The target is an HU family DNA-binding protein from Alphaproteobacteria.

Target sequence: MARKPASKTTKAKRAKPAAAKRPKATKVKKASASKRPLPTPSGVSDKDHLISIIQGGTGCGKGAAKQTLDSIVESITASLKKNQRVQLVGFGSFEVTRRPARKGRNPRTGEAIRVKASKGVRFKAGQTLKRSV

Starting binder sequence: SSRDEKIRAYEEPAEGIENFLKNGKDHSRDRLMIRILIVQLIILILREFFPDDKRAKRLIERLRRILEELEKELDKANH

In silico complex, binder last:
Amino acid sequence: MARKPASKTTKAKRAKPAAAKRPKATKVKKASASKRPLPTPSGVSDKDHLISIIQGGTGCGKGAAKQTLDSIVESITASLKKNQRVQLVGFGSFEVTRRPARKGRNPRTGEAIRVKASKGVRFKAGQTLKRSV
Amino acid sequence: SSRDEKIRAYEEPAEGIENFLKNGKDHSRDRLMIRILIVQLIILILREFFPDDKRAKRLIERLRRILEELEKELDKANH
Repeated sequence: MARKPASKTTKAKRAKPAAAKRPKATKVKKASASKRPLPTPSGVSDKDHLISIIQGGTGCGKGAAKQTLDSIVESITASLKKNQRVQLVGFGSFEVTRRPARKGRNPRTGEAIRVKASKGVRFKAGQTLKRSV
Repeated sequence: SSRDEKIRAYEEPAEGIENFLKNGKDHSRDRLMIRILIVQLIILILREFFPDDKRAKRLIERLRRILEELEKELDKANH
């Protein structure tokens, strides 16, 4: 019947399979509007873009750049929770703002009510950053 | 181990910026400003999350020296 060839000589196939997936060049032809849309930056800077900026500025690997970006967000958040201003020379600052309690009215009943104080977060651009934009 | 890995990961950007400074490569004003920002942020991270760690304190000292060099290079680019 079937007999089992002992050694399969299929081994070390050539290391180079066909090129990896190429980008799918699916382009959708878009009709130009007669009025141009408002200019946008060349896309929105998302997390992957910011990671690439850290890699390019520092020469570090992607893993280190991602960790740096995640920790930046955490460290700013932690400082603001302590009501500490985060000042970055040449860039700007982050700070907690307060909105005081105030009087208002319940729109359903007309009754006077007290609107509670609240907090916000503000970024204040520094002069160097303003001149660079 | 996780702590050591996190602190060690911040050594990579420090080393990379030191290499840029040694090579004299790409000292445009904009790139110096980006590097200055990144160094400040890493110092903030290390002080916030590793305030008593001896390795983190040494890395902060290294980063402060890098920051001084970057500021000197930025001053040259402005004059």

Every structure and every verdict on binding here comes from computation, not from experiment.

Round 1 mutates the binder's phenylalanine 20 to lysine and isoleucine 42 to leucine. Phe20, in the first helix, rests on the target's Thr58 and Gly59, and Ile42, in the second, on its Thr68. With both installed, the binder is predicted to be superior, and it becomes the working design. Lys20 lies along target Gly57 and Thr58, while Leu42 only grazes Thr68. A flexible, charged side chain may suit this helix end better than a ring, though neither mutation can be credited alone.

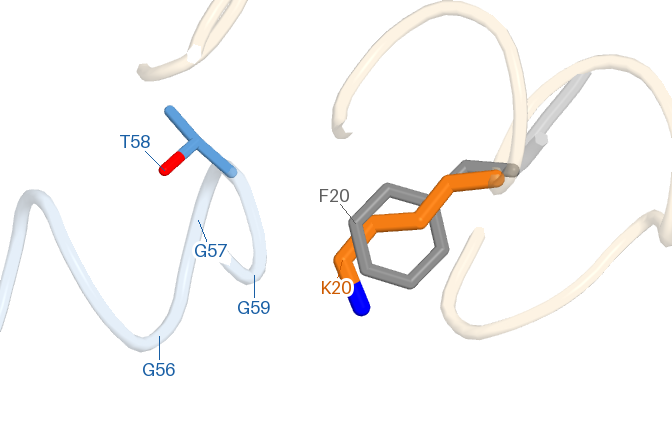
Phenylalanine 20 to lysine beside target Gly57, Thr58 and Gly59, with the old side chain gray, the new one orange and the target's residues blue. Each close-up shows one of several predicted models, with close polar atoms joined by dashes; the discussion ignores those that don't recur across predictions.

Round 2 changes lysine 6 to isoleucine and lysine 20 to arginine. Lys6 makes a backbone hydrogen bond with the target's Gln67, and Lys20 lies against its Gly57 and Thr58. This sequence is predicted to bind far more loosely and is dropped. Ile6 keeps the backbone bond and Arg20 bonds to the backbone of target Thr58, so the contacts offer little explanation.

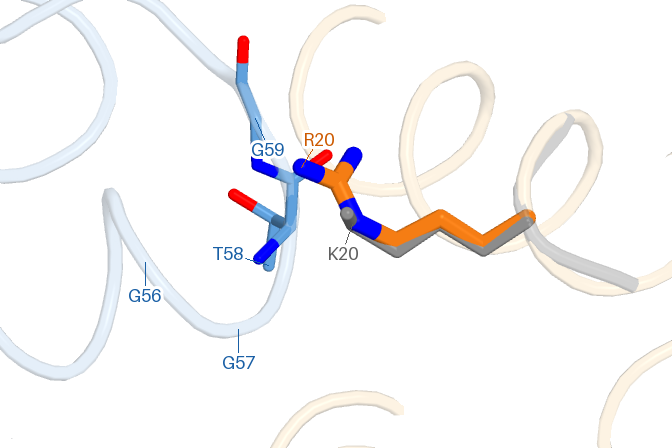
Lysine 20 to arginine near target Gly57 and Thr58, with the old binder laid onto the new pose.

Round 3 takes proline 13 to leucine, glutamine 40 to arginine and leucine 44 to valine. Pro13 touches the target's Thr58 and Cys60, Gln40 meets its Leu88 and bonds to the Val89 backbone, and Leu44 touches its Ser75. After these mutations, the binder is expected to bind much more loosely, and the working design stands. No reliable complex emerges. Arginine may be too long to preserve glutamine's hydrogen bond, but any of the three could be responsible.

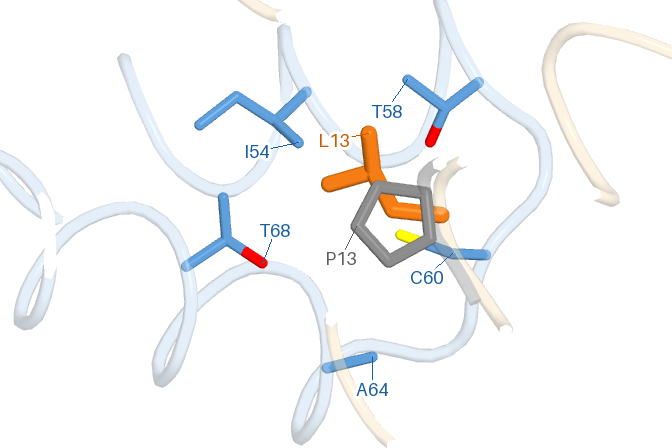
Proline 13 to leucine near target Thr58, Cys60 and Ala64.

Round 4 mutates glutamate 12 to aspartate, proline 13 to isoleucine and glutamate 48 to alanine. Glu12 bonds to the target's Gly61 backbone, Pro13 touches its Thr58 and Cys60, and Glu48 contacts its Ser75, Ala78 and Ser79 and forms a salt bridge with Lys82. Carrying these, the binder is predicted to be far weaker and is set aside. Ile13 additionally reaches target Ala64 and Thr68, but Asp12 and Ala48 hold nothing steadily. Both are probably too short for the polar contacts that the glutamates made.

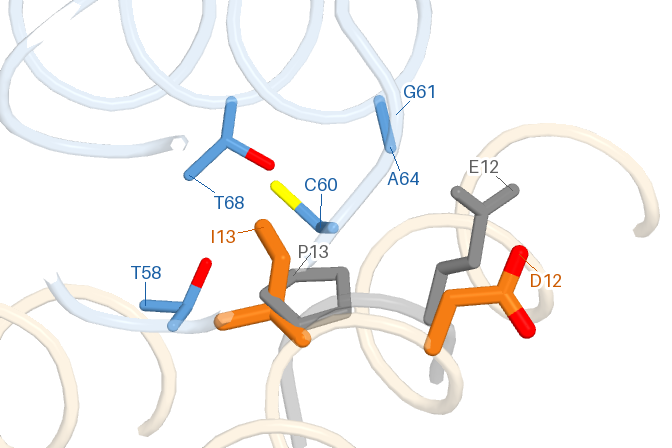
Proline 13 to isoleucine and glutamate 12 to aspartate near target Thr58, Cys60, Gly61 and Ala64.

Round 5 changes alanine 9 to serine and leucine 44 to methionine. Ala9 brushes the target's Ala64 and Gln67, and Leu44 rests on its Ser75. In predicted binding, the pair is a step backward and is not kept. Ser9 meets target Gln67 and Met44 extends to Ile76, but the binder's Lys6 loses its bond to Gln67 and its Glu48 slips off Ser75. The new contacts may come at their neighbours' expense.

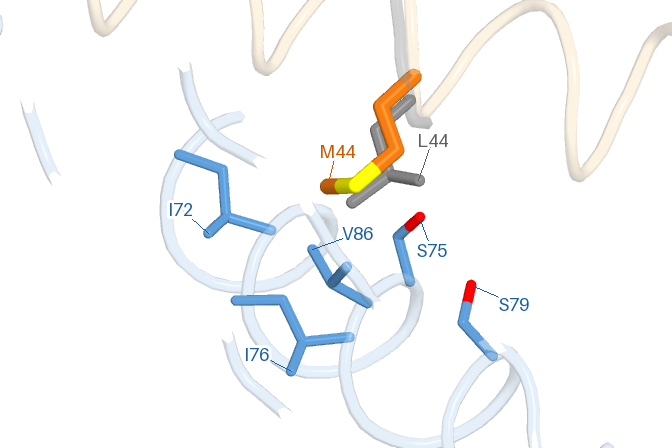
Leucine 44 to methionine near target Ser75 and Ile76.

Round 6 takes glutamate 12 to glutamine and leucine 44 to tyrosine. Glu12 touches the target's Ala64 and bonds to its Gly61 backbone, while Leu44 contacts its Ser75. With these installed, the binder is expected to be far inferior, so the working design stays. Its position on the target becomes uncertain. Glutamine lacks the charge that can strengthen a bond to a backbone NH, and tyrosine may crowd the target's helix.

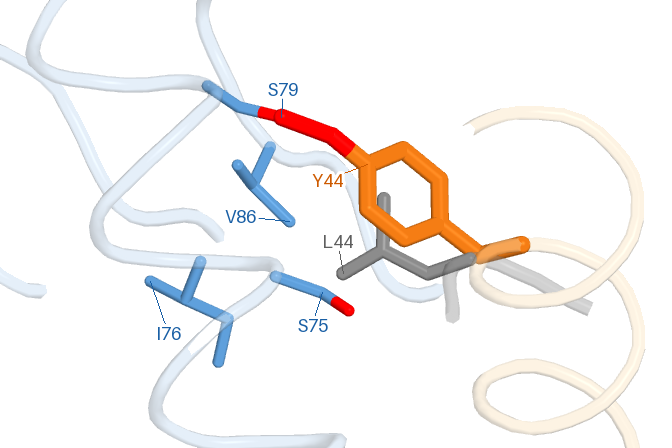
Leucine 44 to tyrosine near target Ser75, Ile76 and Ser79.

Round 7 mutates isoleucine 17 to valine, arginine 35 to phenylalanine and leucine 41 to methionine. Ile17 touches the target's Thr58, Arg35 bonds to its Gly57 backbone, and Leu41 sits against its Ile72 and Leu88. This sequence is predicted to bind far more loosely and is discarded. It yields no trustworthy complex. Phenylalanine cannot donate arginine's hydrogen bond, which is one plausible cause.

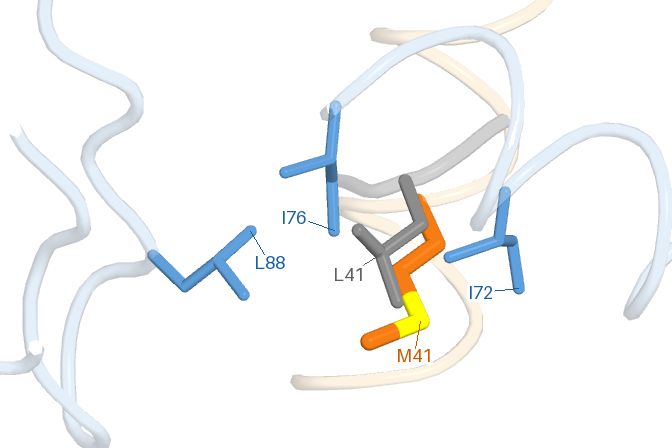
Leucine 41 to methionine near target Ile72, Ile76 and Leu88.

Round 8 changes lysine 6 to leucine and isoleucine 38 to methionine. Lys6 has its backbone bond with the target's Gln67, and Ile38 nestles against its Ile54 and Thr58. Afterward, the binder is expected to bind much more loosely, and neither mutation is kept. There is no dependable structure to inspect. Both hydrophobic replacements for Lys6 have now fared poorly, though each came with another mutation.

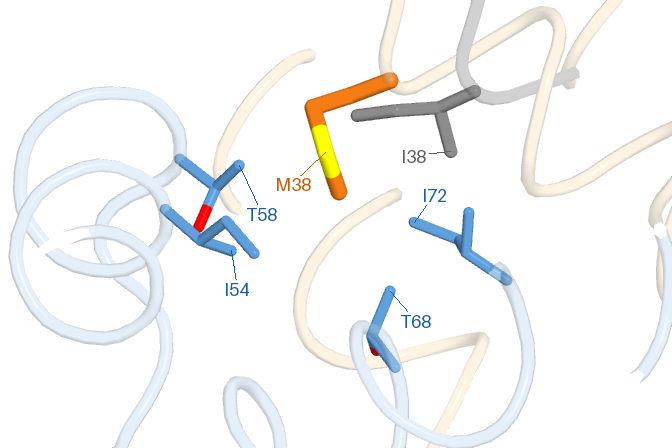
Isoleucine 38 to methionine near target Ile54 and Thr58.

Round 9 takes lysine 20 to asparagine, methionine 33 to histidine and arginine 35 to histidine. Lys20 lies along the target's Gly57 and Thr58, Met33 skims its Thr128 and Ser132, and Arg35 bonds to its Gly57 backbone. Carrying these, the binder is predicted to be far weaker than the working design, which remains. The model cannot place it with confidence. Asn20 and His35 may lack the reach of the long, basic residues they replace.

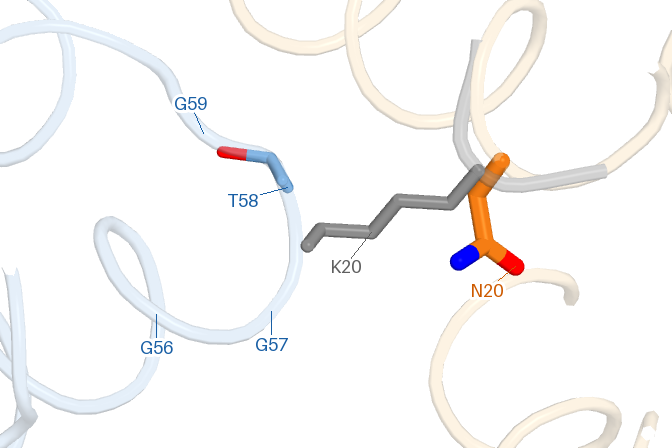
Lysine 20 to asparagine near target Gly57, Thr58 and Gly59.

Round 10 mutates arginine 35 to tyrosine and leucine 44 to isoleucine. Arg35 bonds to the target's Gly57 backbone, and Leu44 touches its Ser75. In predicted binding, this is a large step backward and is not carried forward. The binding mode is again unresolved. Replacing arginine is the more drastic change and the likelier cause, since isoleucine keeps leucine's size and hydrophobicity.

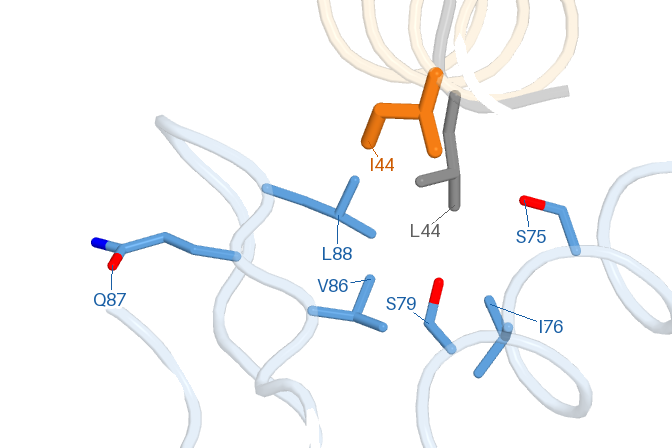
Leucine 44 to isoleucine near target Ser75, Ser79, Val86 and Leu88.

Round 11 changes glutamate 12 to lysine and leucine 41 to arginine. Glu12 bonds to the target's Gly61 backbone, and Leu41 contacts its Ile72 and Leu88. With these installed, the binder is expected to be far inferior and is dropped. No convincing complex forms. Lysine cannot accept a hydrogen bond as glutamate does, and arginine would bring a charge into a hydrophobic patch, so both may hurt.

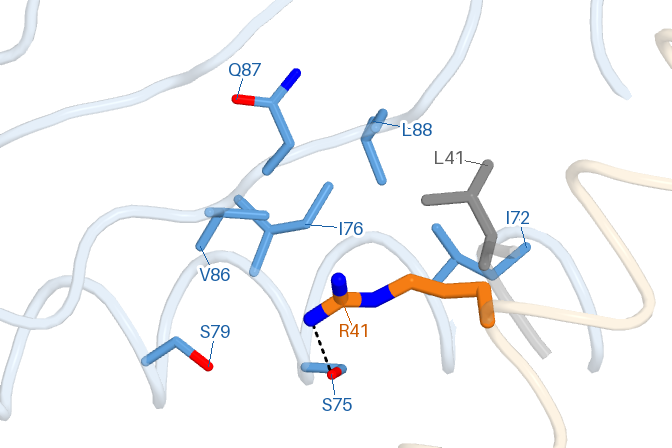
Leucine 41 to arginine near target Ile72, Ile76 and Leu88.

Round 12 takes glutamate 12 to asparagine and arginine 35 to glutamine. These residues bond to the target's backbone at Gly61 and Gly57, respectively. The resulting sequence is predicted to bind far more loosely, leaving the working design in place. Its docking is too uncertain to read. Both replacements are polar but shorter and neutral, suggesting that length or charge matters at one or both positions.

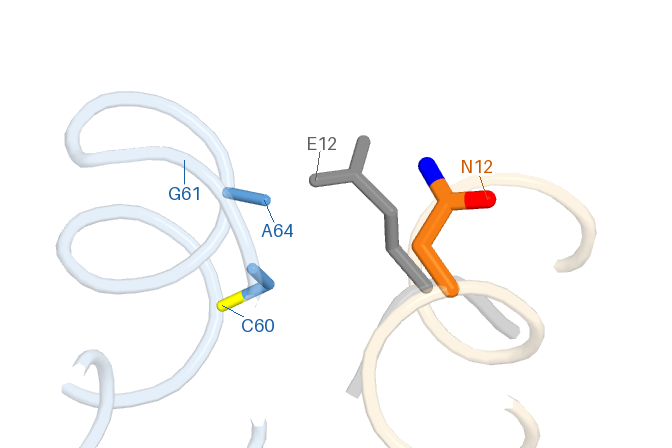
Glutamate 12 to asparagine near target Cys60, Gly61 and Ala64.

Round 13 mutates proline 13 to valine and leucine 41 to phenylalanine. Pro13 touches the target's Thr58 and Cys60, and Leu41 its Ile72 and Leu88. After these mutations, the binder is predicted to bind more tightly, and it becomes the working design. Both positions keep their partners, with Val13 adding target Ala64 and Phe41 adding Ile76. The binder's Arg31 also reaches target Gly56, although its Lys6 loses the bond to Gln67. The ring probably fills the hydrophobic patch more fully, and valine may steady the first helix, but their contributions cannot be separated.

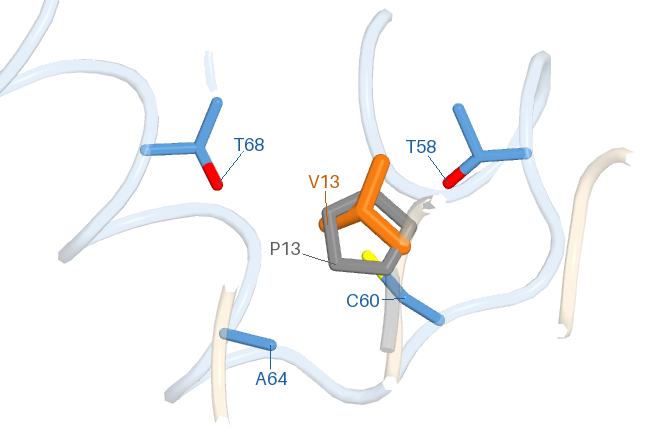
Proline 13 to valine near target Thr58, Cys60 and Ala64.

Round 14 changes glutamate 48 to glutamine and phenylalanine 50 to methionine. Glu48 forms a salt bridge with the target's Lys82, while Phe50, in a loop, has no lasting target contact. Carrying both, the binder is predicted to be about as strong as the working design, which is retained. Gln48 hydrogen bonds to target Ser75 and Ser79, perhaps making up for the lost salt bridge, and Met50 stays out of the interface.

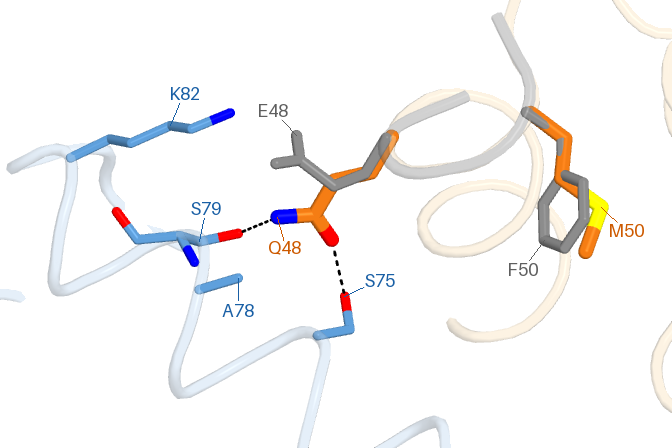
Glutamate 48 to glutamine and phenylalanine 50 to methionine, with target Ser75, Ser79 and Lys82.

Round 15 takes lysine 20 to alanine, leucine 44 to serine and phenylalanine 49 to valine. Lys20 touches the target's Thr58, Leu44 its Ser75, and Phe49 its Glu74, Ser75 and Ala78. In predicted binding, the trio is a large step backward and is discarded. None of the new residues keeps a steady contact, probably because all are too small to reach the target.

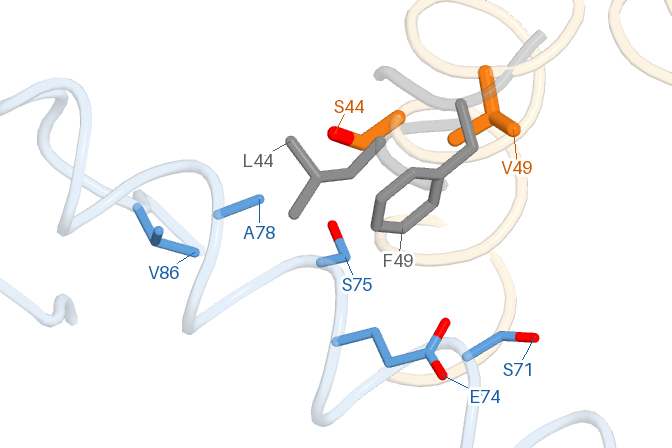
Phenylalanine 49 to valine and leucine 44 to serine near target Glu74, Ser75 and Ala78.

Round 16 mutates serine 1 to glycine, phenylalanine 41 to tryptophan and phenylalanine 49 to tryptophan. Ser1 bonds to the target's Gln67, Phe41 contacts its Ile72, Ile76 and Leu88, and Phe49 covers its Glu74, Ser75 and Ala78. With these installed, the binder is expected to be inferior and is not kept. Gly1 loses the bond, Trp41 adds target Val86, and Trp49 trades Ala78 for Ser71. The binder's Leu37 and Gln40 both leave target Leu88, suggesting that the larger ring at 41 pushes its neighbours away.

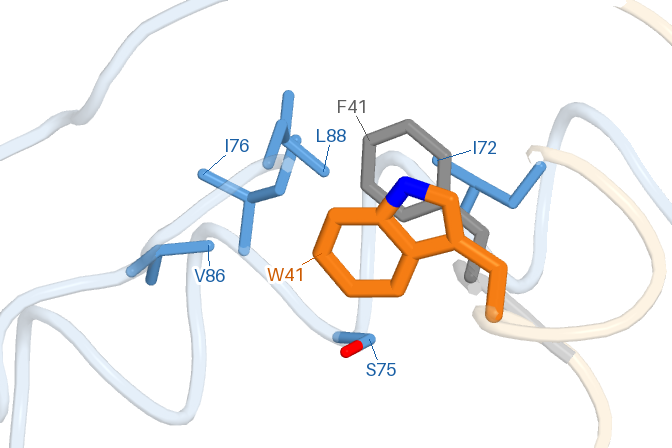
Phenylalanine 41 to tryptophan near target Ile72, Ile76, Val86 and Leu88.

Round 17 changes isoleucine 36 to methionine, isoleucine 38 to leucine and leucine 44 to isoleucine. Ile36 has no steady partner, Ile38 touches the target's Ile54, and Leu44 its Ser75. This sequence is predicted to bind more tightly and becomes the working design. Met36 remains free of the target, Leu38 keeps Ile54, and Ile44 lightly brushes Ser75, Ser79, Val86 and Leu88. The binder's Met33 gains target Gly90 and Thr128. A subtle improvement in fit is plausible, though no single cause stands out. Ile44's presence here also supports blaming the loss of Arg35 in round 10.

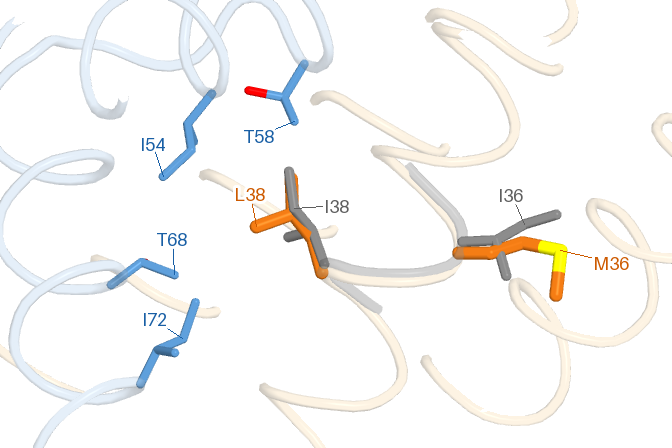
Isoleucine 38 to leucine and isoleucine 36 to methionine, with target Ile54, Thr58, Thr68 and Ile72.

This design, combining rounds 1, 13 and 17, is the best overall, with a confidently modelled interface and far better predicted binding than the start.

Final binder sequence: SSRDEKIRAYEEVAEGIENKLKNGKDHSRDRLMIRMLLVQFLIIILREFFPDDKRAKRLIERLRRILEELEKELDKANH

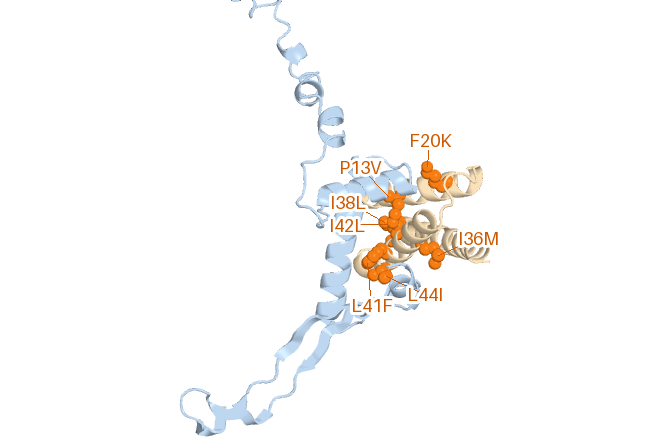
The final complex, with the target pale blue, the binder pale orange and the side chains that differ from the start as orange spheres.

The predictions favor a hydrophobic centre on the binder's second helix: Phe41 against the target's Ile72, Ile76 and Leu88, flanked by Leu37, Leu38 and Ile45, with Phe49 over the target's Glu74, Ser75 and Ala78. Binder position 44 takes leucine or isoleucine, and the best design has a compact valine at 13 against target Cys60 and Ala64.

Around this centre, they favor keeping the binder's Glu12, Arg35 and Gln40, which bond to the target's backbone at Gly61, Gly57 and Val89. Every design that replaced one of them was predicted to be far weaker. Lysine is preferred at binder positions 6 and 20, and position 48 appears to need a long polar side chain, either glutamate or glutamine.

They argue against a charge or tryptophan at binder position 41, and against shrinking residues that reach the target at the edges. Because the mutations always came in groups, these preferences are inferences from combinations.